# A nanobody against a PilZ domain-containing protein

The target, a PilZ domain-containing protein from unclassified Elusimicrobiota: MSERLYDSYERKYKRASTAILLDMAPVDSLTRKSRGCIVDLSLGGMAVESETDYKMDREILLSINLPIRITGKIVRKEWNTQENLYNYGIEYTKISFFDKLRLKKYVKTLIKLLTGARS

The starting nanobody (both chains are numbered sequentially, with no antibody scheme): EVQLVESGGGLVQAGGSLRLSCAASGFTGRVGLMTWYRQAPGKEREWVAAILGDDVTEYADSVKGRFTISRDNSKNTVYLQMNSLKPEDTAVYYCNVIKFRLRRPPLDYWGQGTQVTVSS

This is the structural model for those sequences.
């Protein structure tokens, strides 16, 4: 079974596609905002795709649309030659107790959106 | 070429346990959301469990407390530990991966499935 885009999937996944976007800015240069996409996410870190070239070890403010703000450090950086995008591994360095609760709820909502639309 | 291969299914007595595995290959980078679904004969496919990263999990109400999803990111493999199995758990179990992408719709991949049969 190979990769496949479904005819009706634009409608089913439109909300999910928006929900996985985040804004990124270096903590020392907040005017240099860029857009990224959450590729994988845990309570301690995330993997992100971005067009923007950040140096290893740079601290980045990560803003998710449900006002969740996380500061993280770039701990892995790879170039994806197929998509012309950077793949970053980011370890969280600052996240408040309340933002961690919001992050947990955000991930559960995202899972339900992607799996339980069922439906 | 992206491939998802399920294994670990079989015939088991009610009350028994099985461990399913789904090995994902051909992905560049992280695979994103990994999910188990199941489909019994004559029924619609239903969601069973999902995991994002290594520590955020969700379960269908019908399996909570009996099934545990986990993943090994170094092997791009997701597992489903199924305990206290009941005849109503009989189904083909499918592995699913949703890969997220910047500026493009997510990609949706499915395995071929593995049969689980629970006898009374």

Every structure and binding effect described here is a computed prediction, and none is measured.

## CDR3 and CDR1

Would I98E make the binder better? Probably not; predicted binding is far worse. In CDR3 of the starting design, I98 rests against the target's L114, and the mutant cannot be placed reliably on the target. Glutamate puts a charge beside a leucine, which likely spoils a hydrophobic contact. The starting design remains the current lead, the best so far and the basis for the next mutant.

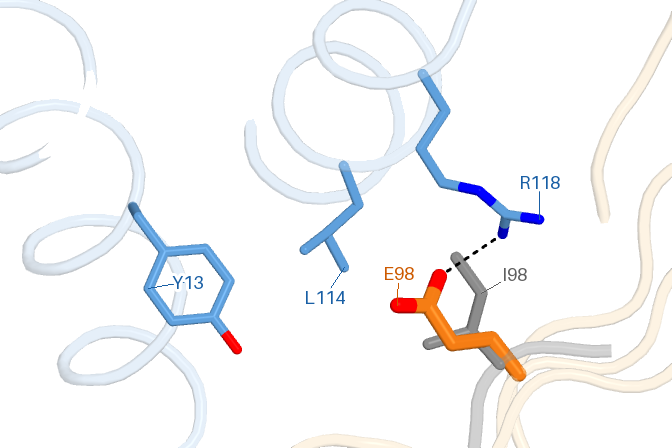
I98E near target Y13, L114 and R118, with the old side chain gray, the new one orange and target residues blue. These views use one predicted model apiece and draw its polar contacts as dashes; the text counts only contacts that most of the models share.

Does binding survive R30K/R103I/Y109F intact? No, it is predicted to weaken. In CDR1, lysine 30 still lies against the target's D40 and A47 but lacks arginine's salt bridge to D40. In CDR3, isoleucine 103 gives up a salt bridge to target E51 and only grazes that residue. Position 109 makes no lasting contact either way. The lost charge pairs are plausible causes, though their effects cannot be separated.

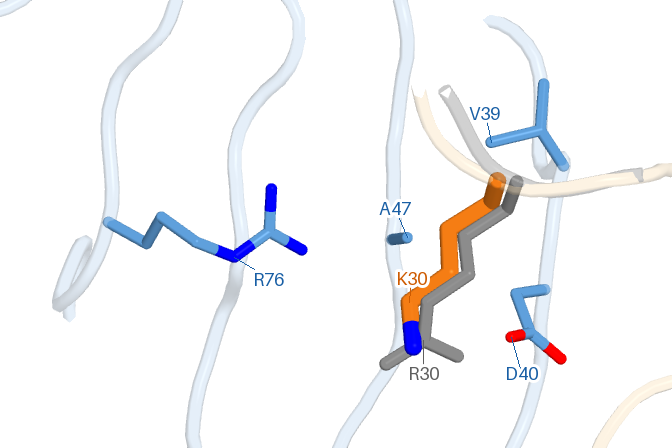
R30K with target V39, D40, A47 and R76.

Does the R30M mutant outperform the current lead at binding? No, it is predicted to underperform. Methionine keeps the contacts with target D40 and A47 and removes a positive charge from beside target R76, but it cannot form the salt bridge. The binder's R104 also gains a contact with target E83. The polar bond to D40 appears to be worth more than either benefit.

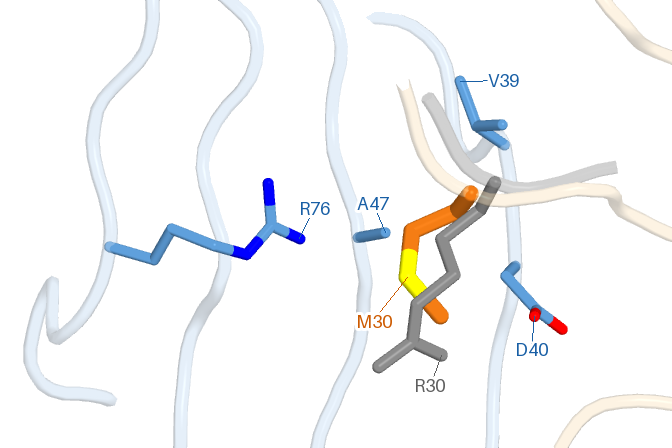
R30M beside target D40, A47 and R76.

What is the predicted effect of F100R on complex formation? It is disfavoured. The CDR3 phenylalanine sits among the target's I20, V39, L110 and L114, whereas arginine keeps only I20. The binder also loses I98's contact with target L114 and D108's hydrogen bond to target Y13. A charged side chain seems a poor replacement for a ring in this hydrophobic patch.

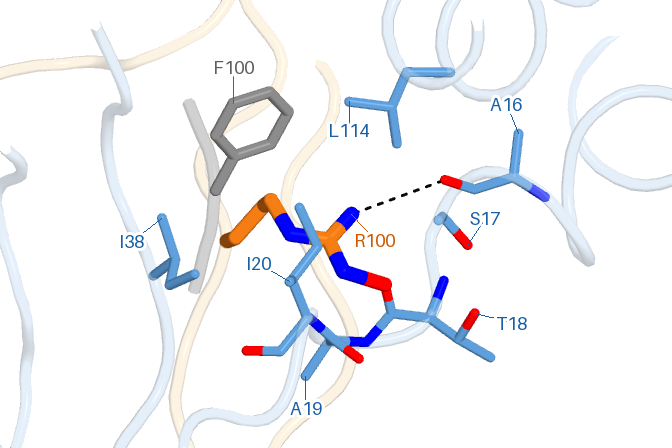
F100R near target I20, I38 and L114.

## CDR2 and its neighbouring loops

Would L52Y/F100V/Y109H make the binder better? Probably not; the prediction is far worse, and no dependable complex emerges. In the lead, CDR2's L52 nestles against target L41 and V107, where tyrosine may be too bulky. Valine at 100 may be too short to span the patch that phenylalanine covers. Position 109 has no stable contact to lose, but the blame cannot be assigned to any one substitution.

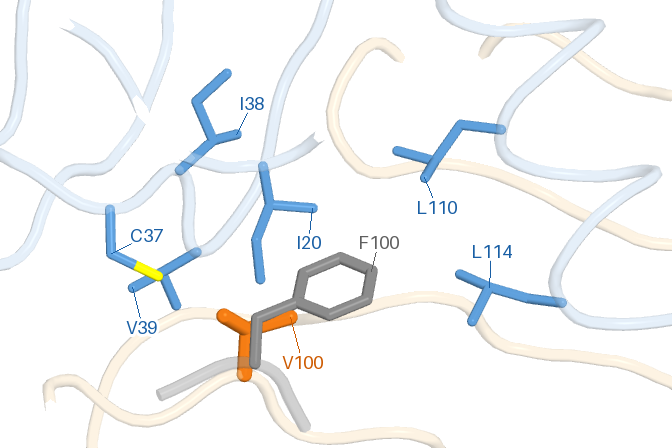
F100V laid onto the earlier design's pose, with target I20, V39, L110 and L114.

Does binding survive L52Y/P105S intact? No, it is predicted to weaken sharply, and the binder's position again becomes uncertain. The binder's F100 is untouched this time, and its P105 only brushes target S17 in the lead. Suspicion therefore falls on the large, polar-tipped tyrosine beside target L41 and V107, although removing a proline could also loosen CDR3.

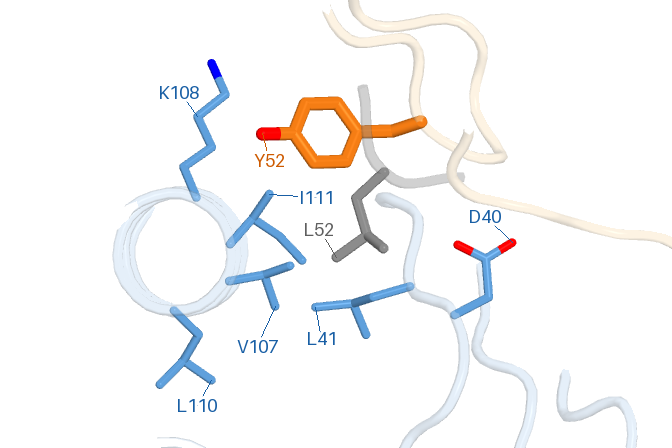
L52Y among target L41, V107, L110 and I111.

Does the V56T/L102K/Y109L mutant outperform the current lead at binding? No, it is predicted to fall far short, with no trustworthy placement on the target. In the lead, CDR2's V56 touches target L43 and V107. CDR3's L102 lies against target G36, C37 and L85, and its backbone hydrogen-bonds to target E49. Threonine and lysine bring polarity to these largely nonpolar contacts, so either could be responsible. The binder's Y109 is not a steady part of the interface.

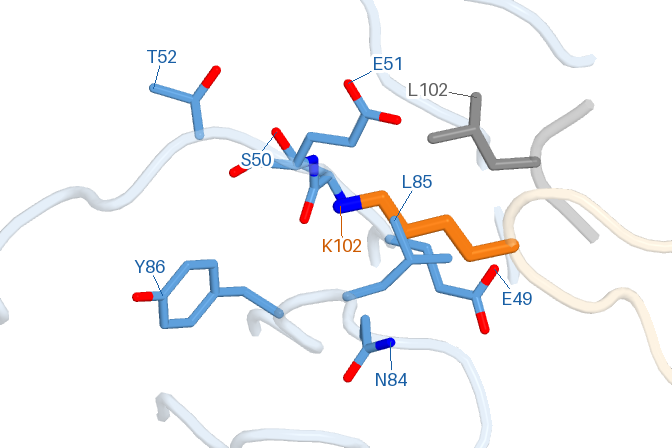
L102K laid onto the earlier design's pose, near target E49, E51 and L85.

What is the predicted effect of R30K/E58Y on complex formation? It is strongly disfavoured. Lysine 30 again lacks the salt bridge to target D40, and its charge stays close to target R76. In CDR2, E58 contacts target K108 and I111 and pairs with the lysine's charge, while tyrosine leaves both to lean on target K112. Losing charge pairing in both loops may explain the drop.

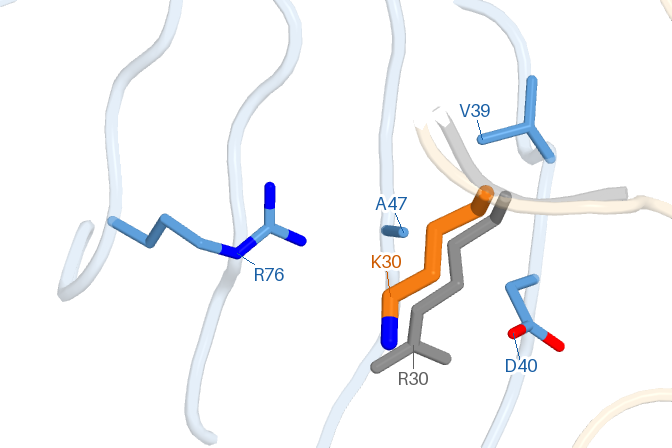
R30K next to target D40, A47 and R76.

Would L52K/D55H/L107E make the binder better? Probably not; it looks far worse, and the modelled complex is too uncertain to interpret. Lysine 52 would bring a charge to target L41 and V107. Histidine replaces CDR2's D55, which sits against target S42 and L43 and hydrogen-bonds to the L43 backbone. The binder's L107 has no persistent contact, so the CDR2 substitutions are the likelier causes.

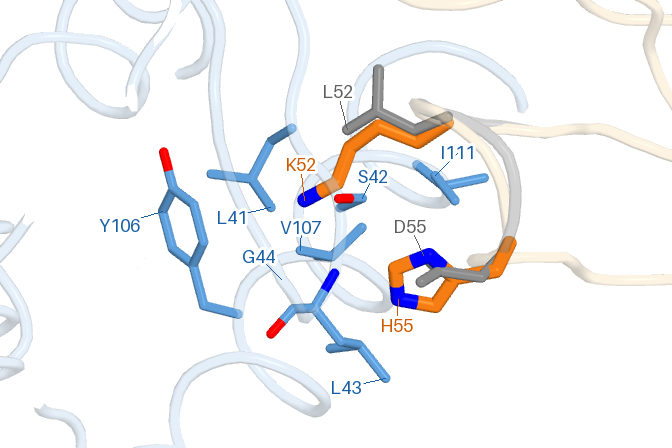
L52K/D55H laid onto the earlier design's pose, with target L41, S42, L43 and V107.

Does binding survive V56I/E58D intact? Yes, and it is predicted to improve. Isoleucine 56 keeps valine's contacts with target L43 and V107 and adds S42. The shorter aspartate 58 still touches target K108, but loses the salt bridge and the contact with I111. The binder's W47 and A50 now reach I111, and its Y37 meets target T115. The pair may let the framework settle closer to this target helix. Both substitutions are carried into the new lead.

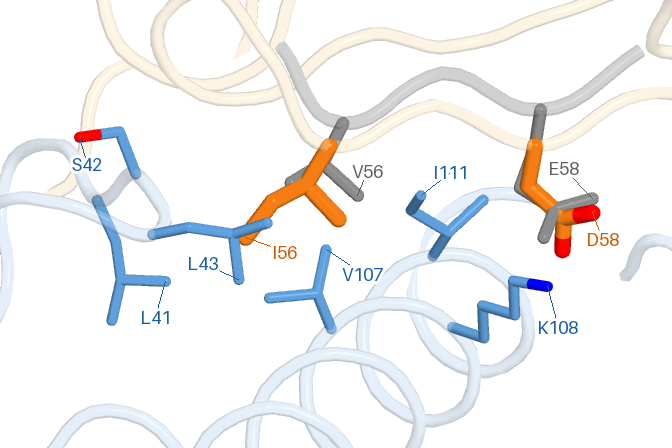
V56I/E58D with target S42, L43, V107, K108 and I111.

## The nonpolar contacts

Does the L52I/I98R/F100W mutant outperform the current lead at binding? No, it is predicted to underperform. Isoleucine 52 keeps target L41 but trades D40 and V107 for I111. Arginine 98 replaces a nonpolar contact with target L114 by a hydrogen bond to its backbone. Tryptophan 100 keeps target I20 and L114 but leaves I38, V39 and L110 for Y13, A16 and S17. New polar bonds appear, including a salt bridge from binder R101 to target E83, yet they seem not to repay the disturbed hydrophobic fit.

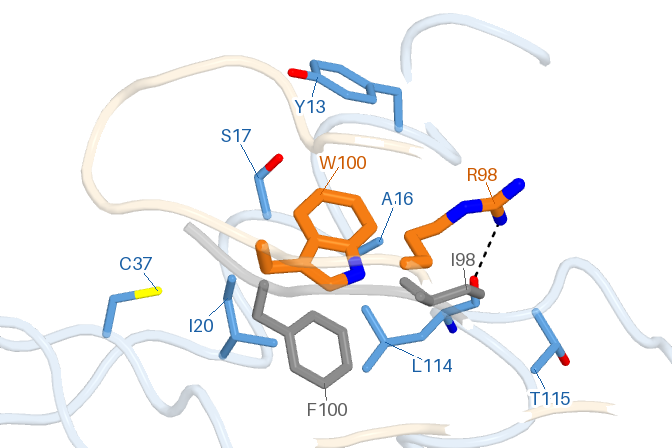
I98R/F100W near target Y13, S17, I20 and L114.

What is the predicted effect of L33Y/L52F/L102F on complex formation? It is disfavoured. In CDR1, tyrosine 33 keeps leucine's contacts with target I111 and L114. Phenylalanine 52 adds target L110, and phenylalanine 102 exchanges target S50 for R35 and E51. Elsewhere, binder R30 loses target A47 and binder Y37 loses T115. The rings may be crowding the interface, although the contacts give no clear explanation.

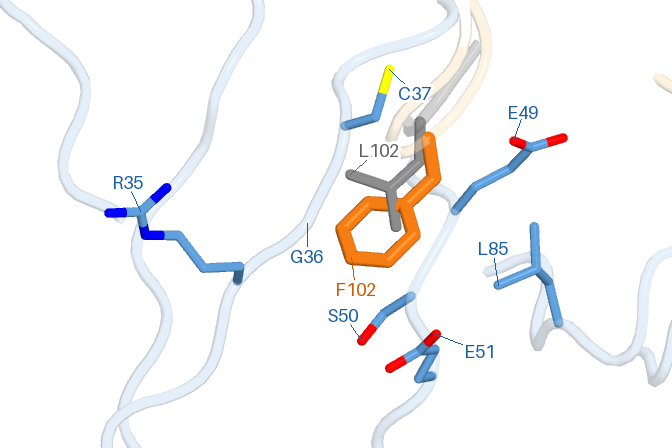
L102F with target R35, G36, C37, E51 and L85.

Would L52M make the binder better? Probably, yes: predicted binding improves, and M52 joins the lead. Methionine touches the same target residues as leucine does, D40, L41 and V107, so the contacts alone do not explain the gain. Its unbranched, flexible side chain may fit the space with less strain while remaining hydrophobic.

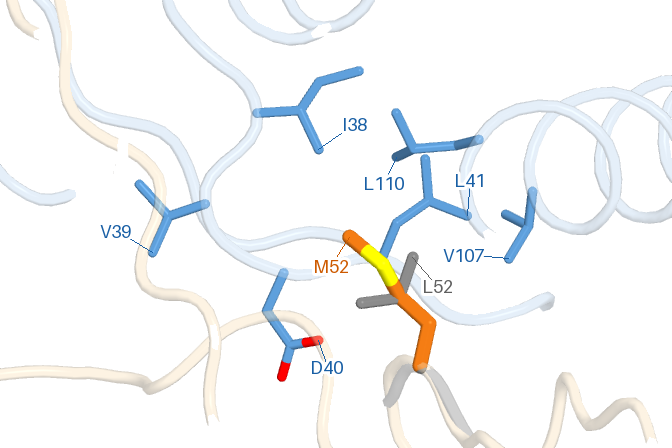
L52M among target D40, L41, V107 and L110.

## Polar and nonpolar positions across the loops

Does binding survive A50S/T57S/R104G intact? Yes, and the prediction improves. In CDR2, serine 50 touches target I111 as alanine does, and position 57 still only skims target K108. In CDR3, glycine 104 gives up arginine's salt bridge to target E83. The neighbouring binder R103, however, gains contacts with target E51 and L85 and a hydrogen bond to the E83 backbone. Glycine may free the loop to seat R103 better, but no substitution is tested alone. All three are carried forward.

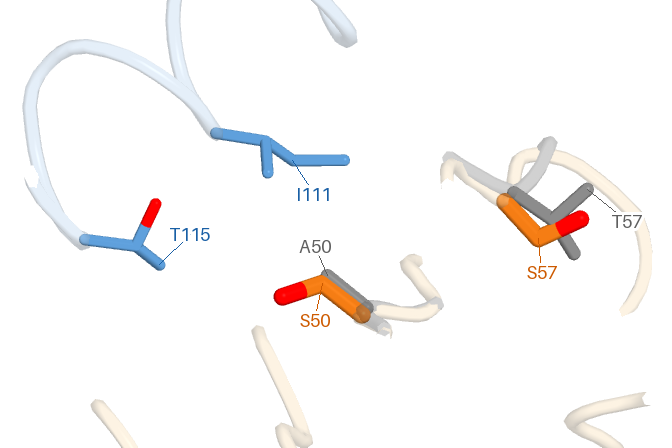
A50S/T57S near target I111 and T115.

Does the R30H mutant outperform the current lead at binding? No, the two are predicted to perform alike. Histidine keeps the contacts with target D40 and A47. It replaces the salt bridge with a hydrogen bond to D40, and it hydrogen-bonds to target R76, where arginine faces a like charge. Lysine and methionine make neither bond, which suggests that this position needs a well-placed polar link more than a positive charge. The lead keeps R30.

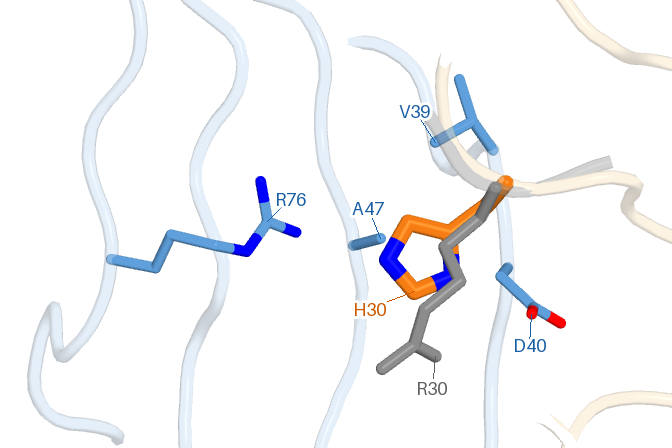
R30H with target D40, A47 and R76.

What is the predicted effect of L33K/I56V/F100V on complex formation? It is heavily disfavoured, and no convincing binding arrangement is found. Lysine 33 would put a charge against target I111 and L114. Valine 100 shrinks the side chain that covers target I20, V39 and L114. Valine 56, beside target L43 and V107, is already accommodated in the starting design, so the other two substitutions are the stronger suspects.

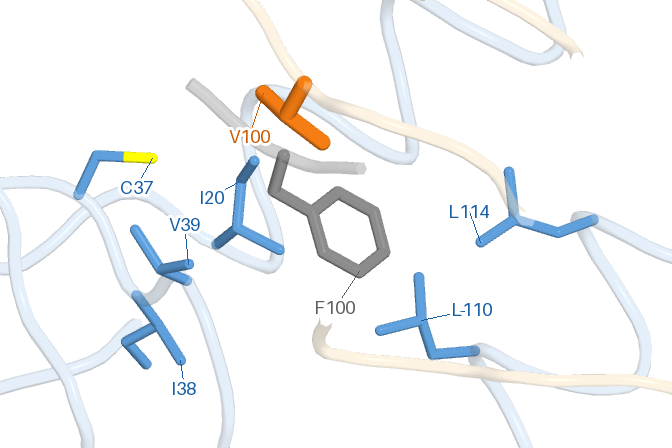
F100V laid onto the earlier design's pose, among target I20, V39, L110 and L114.

## CDR2 along the target strand

Would M52F make the binder better? Probably not; predicted binding is far worse. Phenylalanine keeps target L41 and V107 and adds V39, D40 and I111. However, the backbone hydrogen bond to target L41 shifts from binder G53 to D54, while binder W47 loses target I111 and binder R30 loses A47. The rigid ring appears to displace CDR2, so touching more of the target does not mean fitting it better.

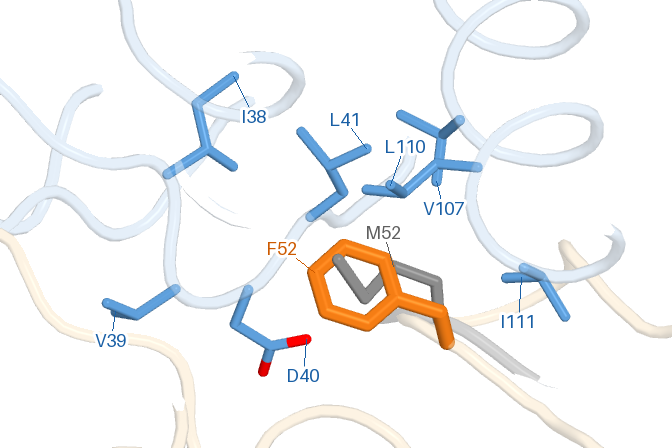
M52F with target V39, D40, L41, V107 and I111.

Does binding survive G53H/I56M/S57T intact? No, it is predicted to weaken. The backbone of binder G53 hydrogen-bonds to target D40 and L41, whereas histidine loses these bonds and rests against target S42. The framework's R71 also loses its salt bridge to D40. Methionine 56 extends to target L41, L103 and K104, and position 57 stays marginal. Binder D58 gains a salt bridge to target K108, and binder D108 a hydrogen bond to target Y13. The lost anchoring around D40 probably outweighs these gains, though histidine's effect is not isolated.

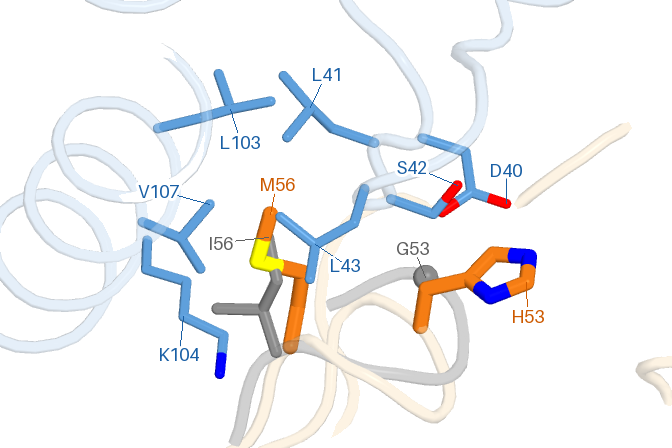
G53H/I56M near target D40, L41, S42, L43 and V107.

## What this target wants from a binder

The best design overall carries A50S/L52M/V56I/T57S/E58D/R104G. It is predicted to bind far better than the starting nanobody, and its interface is modelled with confidence.

Its sequence: EVQLVESGGGLVQAGGSLRLSCAASGFTGRVGLMTWYRQAPGKEREWVASIMGDDISDYADSVKGRFTISRDNSKNTVYLQMNSLKPEDTAVYYCNVIKFRLRGPPLDYWGQGTQVTVSS

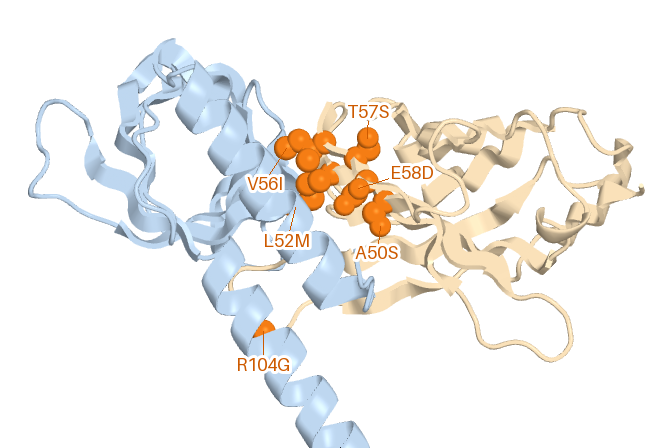
The final complex, with the target pale blue, the binder pale orange and side chains that differ from the start as orange spheres.

The predictions favour hydrophobic cover for the target's I20, V39, L41, L43, V107, I111 and L114. The binder supplies it through L33, W47, M52, I56, I98 and F100, while its L102 covers target C37 and L85. Fit appears to matter more than size: at position 52, methionine does better than leucine and much better than phenylalanine.

They also favour polar anchoring around target D40 and L41. The binder's G53 provides backbone hydrogen bonds, R71 a salt bridge, and position 30 either arginine or a hydrogen-bonding histidine. Nearby, binder D55 bonds to the target's L43 backbone. An acidic residue at 58 suits target K108 and K112, and binder R103 pairs with target E51, with glycine at 104 possibly helping it settle.

The predictions weigh against charges at the binder's hydrophobic positions, most clearly 98 and 100, against aromatic rings at 52, and against losing the polar link from 30 to target D40. Replacing G53 or shrinking F100 also looks risky, although those substitutions appear only in combination with others.